The target is xanthine phosphoribosyltransferase from Campylobacterota: MVYYGYEQFVEDVKKLVRLTAEYNPDTIIAIARGGWTLGHAYASATDNRQLMSINSILYEGDQKGKQCKVFNIPELDKAKKVLLMDDIVDSGETMKEVLNHLKNKFPHIEFRIASIYYKKTAVIQPDYVLYKTDEWIEFFWEKDYLSD

The starting nanobody, numbered sequentially along the chain: QVQLVESGGGVVQPGRSLRLSCAASGSVSNINEMGWYRQAPGKQRELVASIYSGGVFINYADSVKGRFTISRDNSKNTMYLQMNSLKPEDTAVYYCYARLIVDVEDVERPGRDYWGQGTQVTVSS

Predicted structure:
């Protein structure tokens, strides 16, 4: 179990901005809920008002295994280069389903994935990422305002 | 650096097949995604098919599902697009692409897509 704090996050956002600078996305889609803090910070750091989100919920356990529900897909009429952002790409199932829906619906838009962490066993890997992990990550935006 | 070379384009009649190849060379171990885009005259470039991480995830445009099959031979660093039941609307220049993973160790070399020069596919009677 690894705690991920605000001070590290500030520096990591700067790193992600540098890693993605040549791509220069015109639109940011944060994967709700885990990607919202990162997406907001990235949008602020790049002075980009085209910040959107998509909801995704991963369920265990109908008879055919894991299920992923994707909803609230935004309109992307003006987008050309989209950056999908999440805090961690763990199994990769969420990102795979989101990317499949987006590429299918918007075949003329370029999509790339950024995250802070990923697991090497993920079924899809981010295009931009800072750290590989095998541990559970406790992000400050999920941990720090919980009750004792 | 990655270099991509397409081959296999040509002129065929509707209903026939073509197989495109894309050979990758250079720093190929970091390739996250490979795939094909196409561009018809006067149209925007559009995704046709993509393949991730040695075949774990494959995505097809709706317009080609069931007719086109993407595959990858890692021993030859070559990607293929088998195009069956070709239609006049499949006429386009087909571009191979590769996208590399960029991580904290590559901060000085931000992520890049690599593109081939394109191969013409013409479907006409």
């Amino acid at each position: 179990m690894v705690y991920y704090g605000y001070e590290q996050f500030v520096e990591d956002v700067k790193k992600l901005v540098r890693l993605t600078a040549e791509y220069n996305p015109d639109t940011i889609i944060a994967i709700a809920r885990g990607g919202w803090t990162l997406g907001h910070a990235y949008a602020s750091a790049t002075d980009n008002r085209q910040l959107m989100s998509i909801n995704s919920i991963l369920y265990e356990g109908d008879q055919k295994g894991k299920q992923c529900k994707v909803f609230n897909i935004p309109e992307l009429d003006k987008a050309k280069k989209v950056l999908l952002m999440d805090d961690i790409v763990d199994s990769g199932e969420t990102m795979k389903e989101v990317l499949n829906h987006l590429k299918n619906k918007f075949p003329h838009i370029e999509f790339r994935i950024a995250s802070i962490y990923y697991k090497k066993t993920a079924v899809i890997q981010p295009d931009y990422v800072l750290y590989k992990t095998d541990e559970w990550i406790e992000f400050f935006w999920e941990k720090d305002y919980l009750s004792d | 650096q990655v270099q991509l070379v397409e081959s296999g384009g040509g002129v065929v009649q509707p209903g026939r097949s073509l197989r495109l190849s894309c050979a990758a060379s250079g720093s190929v171990s970091n390739i996250n995604e490979m795939g094909w885009y196409r561009q018809a005259p006067g149209k925007q470039r559009e995704l046709v098919a993509s393949i991730y991480s040695g075949g774990v995830f494959i995505n097809y445009a709706d317009s080609v599902k069931g007719r086109f099959t993407i595959s990858r031979d890692n021993s030859k660093n070559t990607m293929y697009l088998q195009m069956n039941s070709l239609k006049p609307e499949d006429t386009a220049v087909y571009y191979c692409y590769a996208r590399l993973i960029v991580d904290v160790e590559d901060v000085e070399r931000p992520g890049r897509d690599y593109w081939g020069q394109g191969t013409q596919v013409t479907v006409s009677s």

All structures and binding effects described here are computed, not measured.

## Step 1: V56Y/R99Q/V102H

V56Y puts an aromatic ring in CDR2, while R99Q/V102H removes a positive charge from CDR3 and adds a polar ring. The starting nanobody, our initial template, has no reliable placement on the target, so the old residues have no assignable contacts. The variant is a poorer predicted binder and is dropped. Its placement is also uncertain, leaving no structural explanation.

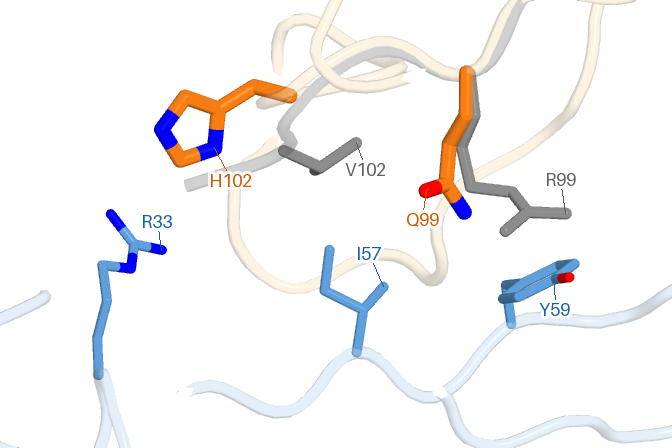
R99Q/V102H with target Arg33, Ile57 and Tyr59, the old binder overlaid on the new pose (old side chains gray, new ones orange, target residues blue). Each close-up shows one of several predicted models, with close polar atoms joined by dashes; the text counts only contacts that most of the models share.

## Step 2: S50H/R99Y/D113E

These mutations enlarge Ser50 in CDR2 and, in CDR3, make Arg99 aromatic and lengthen the acidic Asp113. Together they are expected to reduce affinity. There is still no trustworthy pose to interpret, and the template stays.

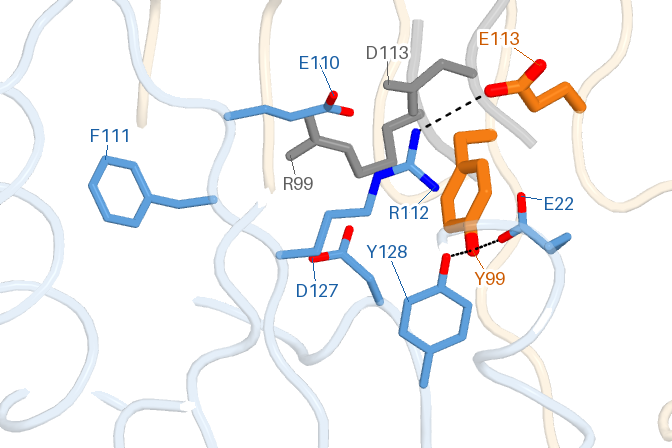
R99Y/D113E with target Glu22, Glu110, Arg112 and Asp127.

## Step 3: Y52F/I58P/V107I

In CDR2, Tyr52 loses its hydroxyl and Ile58 becomes proline, while Val107 in CDR3 grows by one carbon. Predicted affinity is about unchanged, so the mutations are not kept.

This variant does have interpretable contacts. Ile107 rests against Lys15, Arg18 and Leu19 on a target helix, where leucine and the long stems of the basic residues offer a nonpolar surface. Neither Phe52 nor Pro58 touches the target consistently.

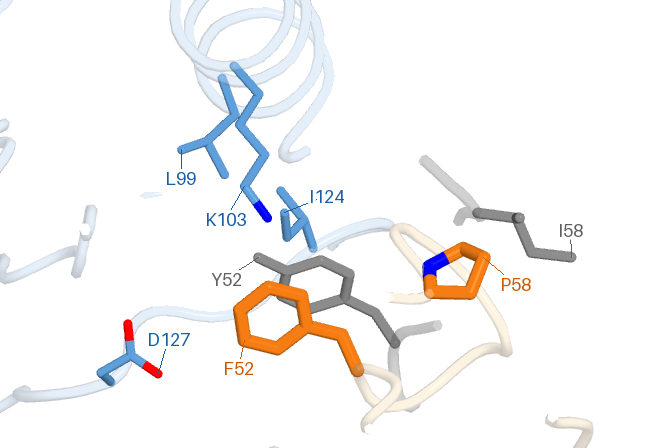
Y52F/I58P with target Leu99, Lys103, Ile124 and Asp127.

## Step 4: N32S/R99Y

Asn32 in CDR1 shrinks to serine, and tyrosine again replaces Arg99 in CDR3. The result is a poorer predicted binder than the template and is set aside. Without a dependable pose, the loss cannot be traced to either mutation.

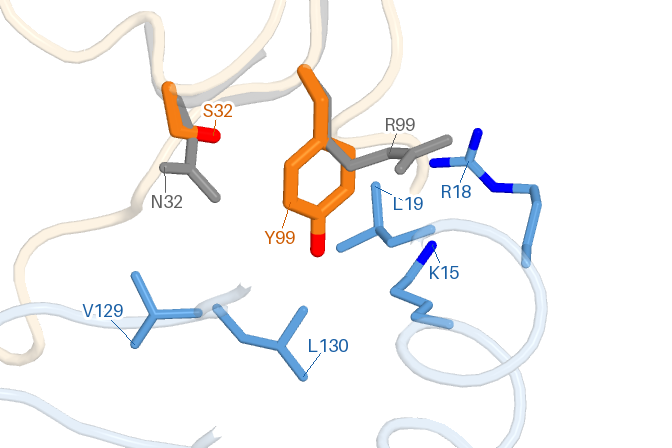
N32S/R99Y with target Lys15, Arg18, Leu19, Val129 and Leu130, the old binder overlaid on the new pose.

## Step 5: Y52D/P110R/G111A

An acid replaces the ring of Tyr52 in CDR2, and CDR3 loses both Pro110 and Gly111. This combination is expected to reduce affinity and is discarded. Proline and glycine strongly influence loop shape, so CDR3 may be disturbed, but the placement is too uncertain to tell.

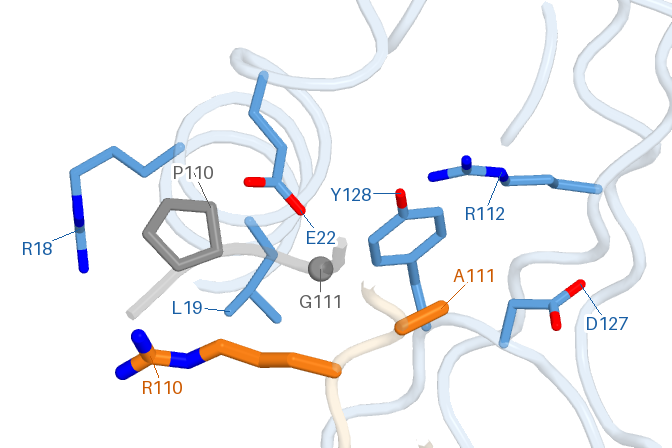
P110R/G111A with target Arg18, Leu19, Glu22 and Tyr128.

## Step 6: N32Q/R99K/V102T

These mutations are fairly conservative: binder Asn32 keeps its amide, Arg99 its charge and Val102 its branched shape. The variant is a poorer predicted binder, again without a credible pose, and the template stands. Every variant lacking Arg99 has fared worse so far, although each carries other mutations too.

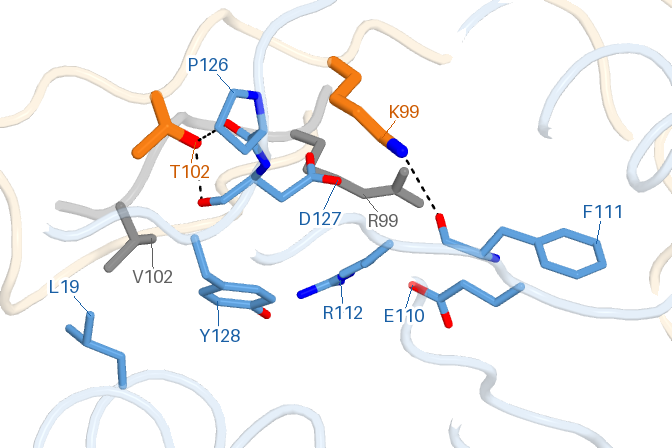
R99K/V102T with target Leu19, Glu110, Arg112, Asp127 and Tyr128.

## Step 7: F57Y/V107I

Phe57 in CDR2 gains a hydroxyl, and Val107 in CDR3 again becomes isoleucine. The pair is expected to enhance affinity greatly, and this variant becomes the template.

The nanobody now has a defined pose, with Tyr57 against target Lys103 and Ile107 against target Lys15, Arg18 and Leu19. Support from two loops on separate helical patches may be what settles it. Ile107 makes the same contacts in step 3 without a net gain, so either Tyr57 adds something or the other mutations in that step cancel a benefit.

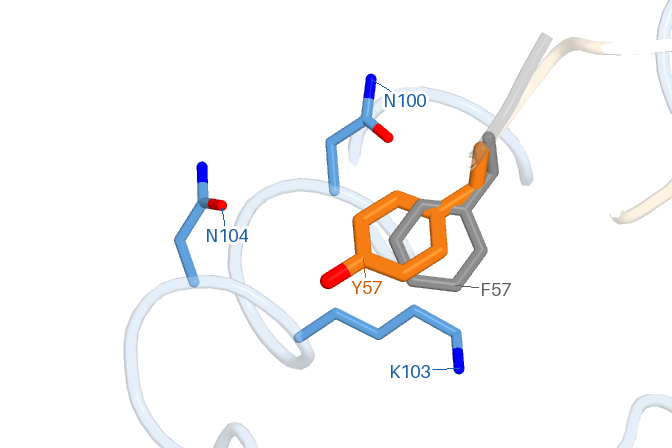
F57Y with target Asn100, Lys103 and Asn104, the old binder overlaid on the new pose.

## Step 8: N32I/S53K/I107W

In the template, Asn32 hydrogen-bonds to target Asp127 and the backbone of Gln125 and Pro126. Ser53 in CDR2 touches target Ile124 and bonds to the Gln125 backbone, while Ile107 covers target Lys15, Arg18 and Leu19. Replacing all three gives a far poorer predicted binder, which is dropped.

The defined pose disappears. Isoleucine cannot reproduce an amide's hydrogen bonds, and lysine and tryptophan may be too large for their sites. Any of these could account for the loss.

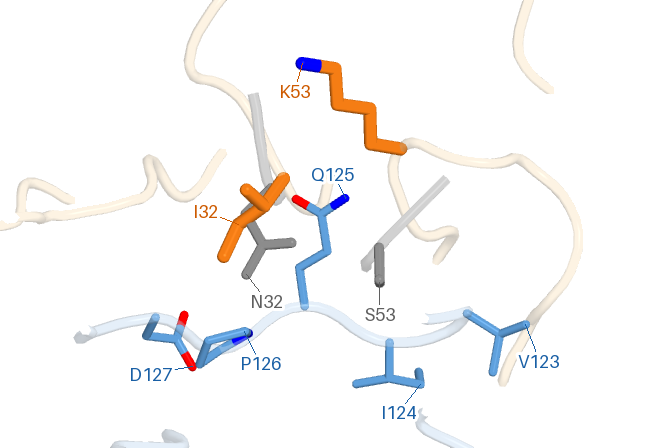
N32I/S53K with the target loop from Val123 to Asp127.

## Step 9: V102L/V104A

In CDR3, Val102 pairs its backbone with those of target Asp127 and Val129 and leans on Tyr128. Val104 touches target Leu130. Enlarging the first valine and trimming the second is expected to reduce affinity, so the template is retained.

Leu102 keeps the old contacts and also reaches target Leu19, and Ala104 still meets Leu130. Elsewhere, binder Tyr52 loses its hydrogen bond to target Asp127, Ser53 leaves target Ile124, and binder Glu33 comes close to Asp127. Repulsion between those acids may contribute. However, Arg99 gains a salt bridge to target Glu110 and Val56 a contact with target Val123, so the contacts give no clean explanation.

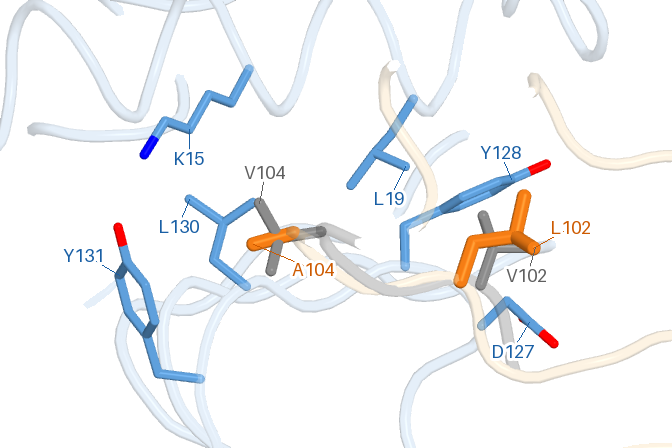
V102L/V104A with target Leu19, Asp127, Tyr128 and Leu130.

## Step 10: V102L/D103T/R112N

V102L returns with different CDR3 partners. Val102 lies along target Asp127 to Val129, Asp103 touches Val129, and the binder's Arg112 has no lasting contact. This variant is a better predicted binder and takes over as the template.

Leu102 preserves the backbone pairing and the Tyr128 contact, while Thr103 only grazes the target. Asn112 hydrogen-bonds to target Arg112 and Tyr128 and rests against that tyrosine. Binder Tyr57, Arg99 and Val104 pick up target Asn100, Asp127 and Lys15, respectively.

A neutral amide plausibly suits a site beside a target arginine better than another positive charge does, though R112N is not tested alone. Tyr52 and Ser53 lose the same contacts as in step 9, which suggests those are dispensable.

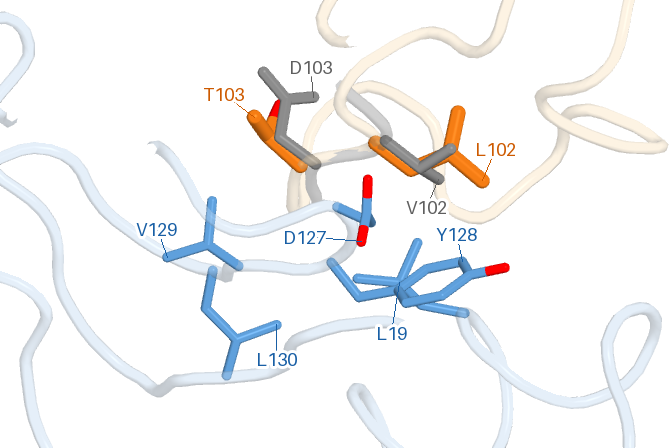
V102L/D103T with target Leu19 and Asp127 to Leu130.

## Step 11: G54S/V104A

Gly54 in CDR2 has no regular partner, whereas Val104 now touches target Lys15, Leu130 and Tyr131. With serine and alanine in their places, expected affinity stays about level, and the template is unchanged.

Ser54 adds a hydrogen bond to the backbone of target Val123, and Ala104 keeps only Leu130. The gain and loss may offset each other, or both may matter little.

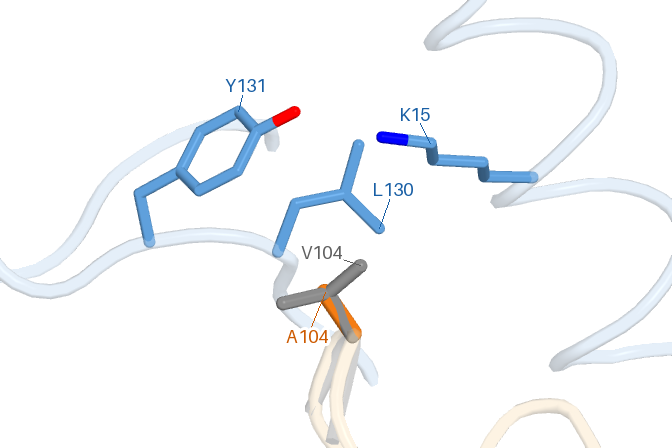
V104A with target Lys15, Leu130 and Tyr131.

## Step 12: Y52L/L102G/D106N

Binder Tyr52 sits against target Leu99 and Ile124, Leu102 pairs with the target backbone around Tyr128, and Asp106 in CDR3 just brushes target Leu19. The triple mutation is expected to reduce affinity sharply and is not kept.

No reliable pose remains. Glycine can still form backbone hydrogen bonds, but it has no side chain to pack and its flexibility probably makes the pairing more costly. Losing the Tyr52 ring may also weaken the CDR2 side of the interface. The individual effects cannot be separated.

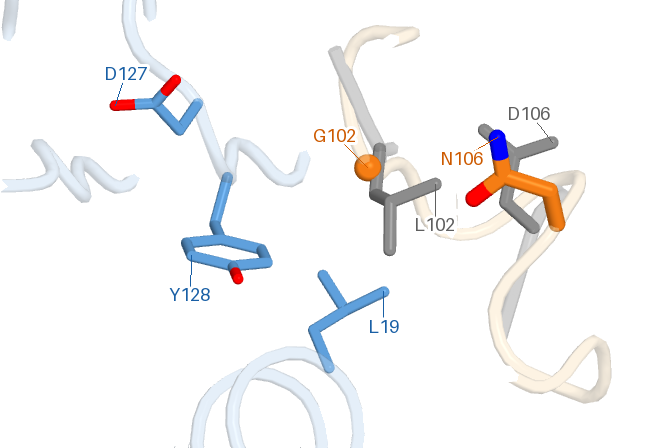
L102G/D106N with target Leu19, Asp127 and Tyr128.

## Step 13: L102M/D106L

Methionine replaces Leu102, which lies against target Tyr128, and leucine replaces Asp106, at the edge of target Leu19. The outcome is a much poorer predicted binder, so the template stays.

Met102 retains the backbone bonds and touches target Leu19 and Tyr128, while Leu106 finds no consistent partner. Binder Tyr57, Val104 and Ile107 lose target Lys103, Tyr131 and Lys15, respectively, which suggests a shift in how the nanobody sits. Asp106 may help shape CDR3, or methionine may be too flexible here. Steps 12 and 13 both change the two positions together, so the cause remains open.

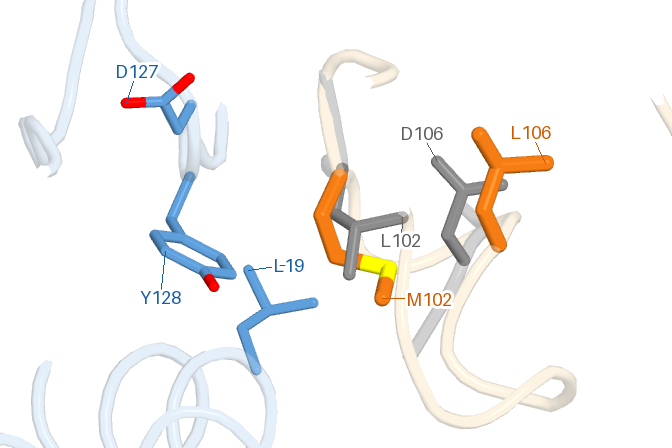
L102M/D106L with target Leu19, Asp127 and Tyr128.

## Step 14: S53R/G54S

These mutations enlarge two CDR2 neighbors, Ser53 and Gly54, neither of which steadily contacts the target in the template. The variant is a comparable predicted binder and is not carried forward.

Arg53 engages nothing consistently. Ser54 again bonds to the backbone of target Val123, and binder Val56 now touches that residue as well. The hydrogen bond has twice come without a net gain, perhaps because it merely replaces one to water.

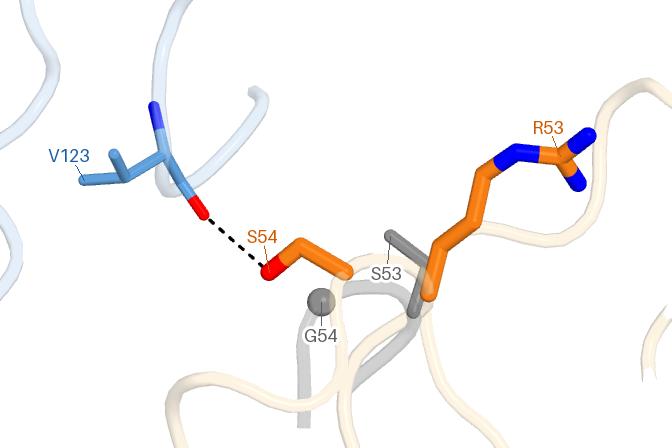
S53R/G54S with target Val123.

## Step 15: V104A/E108G

Two CDR3 side chains are cut back: Val104, which meets target Lys15, Leu130 and Tyr131, and Glu108, which only skims target Arg18. Little change in affinity is expected, and the template remains.

Ala104 again holds only Leu130, and Gly108 stays in marginal contact with Arg18. Despite its complementary charge, the glutamate seems to contribute little, as does the extra bulk of Val104.

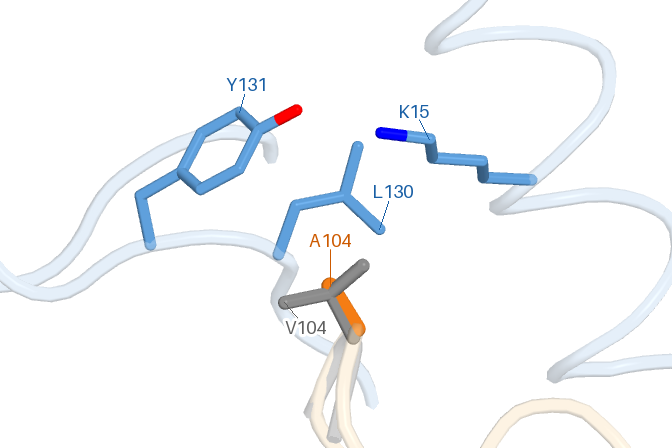
V104A with target Lys15, Leu130 and Tyr131.

## Step 16: E33I/N59R/V104A

Glu33 in CDR1 and Asn59 in CDR2 have no persistent target contacts. They are mutated along with Val104, the neighbor of target Lys15, Leu130 and Tyr131. The set is expected to enhance affinity, and all three mutations enter the template.

Arg59 reaches a target helix, hydrogen-bonding to Asn100 and Asn104 and lying against Lys103. Binder Tyr57 exchanges its Lys103 contact for target Lys96. Ile33 lightly touches target Asp127, and Ala104 keeps Leu130.

Arginine's reach and the removal of an acid near Asp127 are both plausible reasons for the gain. V104A is a less likely source, since no earlier variant carrying it improves on its template.

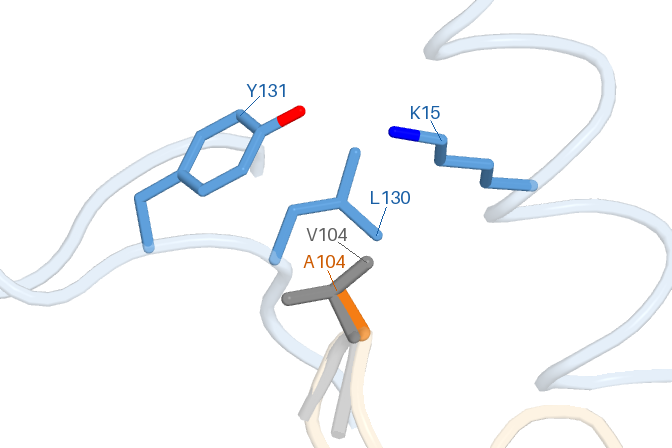
V104A with target Lys15, Leu130 and Tyr131.

## What the predictions favor

The best design comes from step 16 and carries E33I/F57Y/N59R/V102L/D103T/V104A/V107I/R112N. It is a far better predicted binder than the starting nanobody, with a confidently modelled interface.

Its sequence is: QVQLVESGGGVVQPGRSLRLSCAASGSVSNINIMGWYRQAPGKQRELVASIYSGGVYIRYADSVKGRFTISRDNSKNTMYLQMNSLKPEDTAVYYCYARLILTAEDIERPGNDYWGQGTQVTVSS

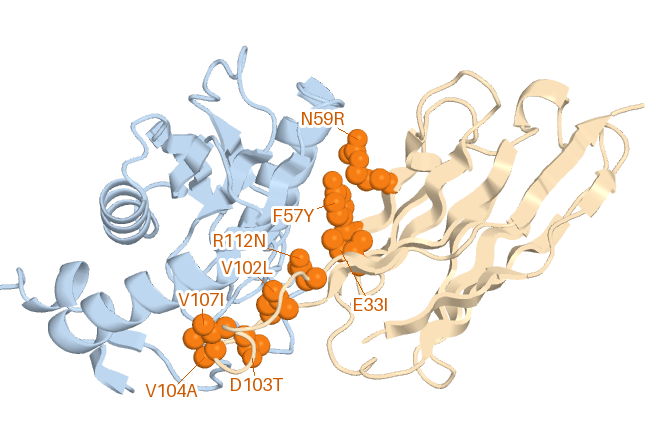
The final complex, with the target pale blue, the binder pale orange and the side chains that differ from the start as orange spheres.

The predictions favor a binder that follows the target loop from Val123 to Leu130. Binder position 102 pairs with its backbone and suits a branched aliphatic residue, leucine or valine. Asn32 supplies an amide for hydrogen bonds, while Val56, Ile101 and Ala104 add nonpolar contacts. Alanine appears sufficient at 104.

The target helices offer further support. Binder Ile107 provides a medium-sized nonpolar side chain for target Lys15 and Arg18. The target stretch from Lys96 to Asn104 takes the aromatic rings of Tyr52 and Tyr57 and the long hydrogen-bond donor Arg59.

Charges are best matched locally. In the final model, binder Arg99 forms salt bridges with target Glu110 and Asp127, despite lying near target Arg112, which itself pairs with binder Asp113. The favored design has a neutral amide at binder position 112 and no acid at 33.

The predictions argue against replacing binder Asn32 or Arg99, putting tryptophan at 107, or combining glycine or methionine at 102 with the loss of Asp106. Each of these cautions rests on mutations made in combination. Larger polar residues at binder positions 53 and 54 bring no predicted gain.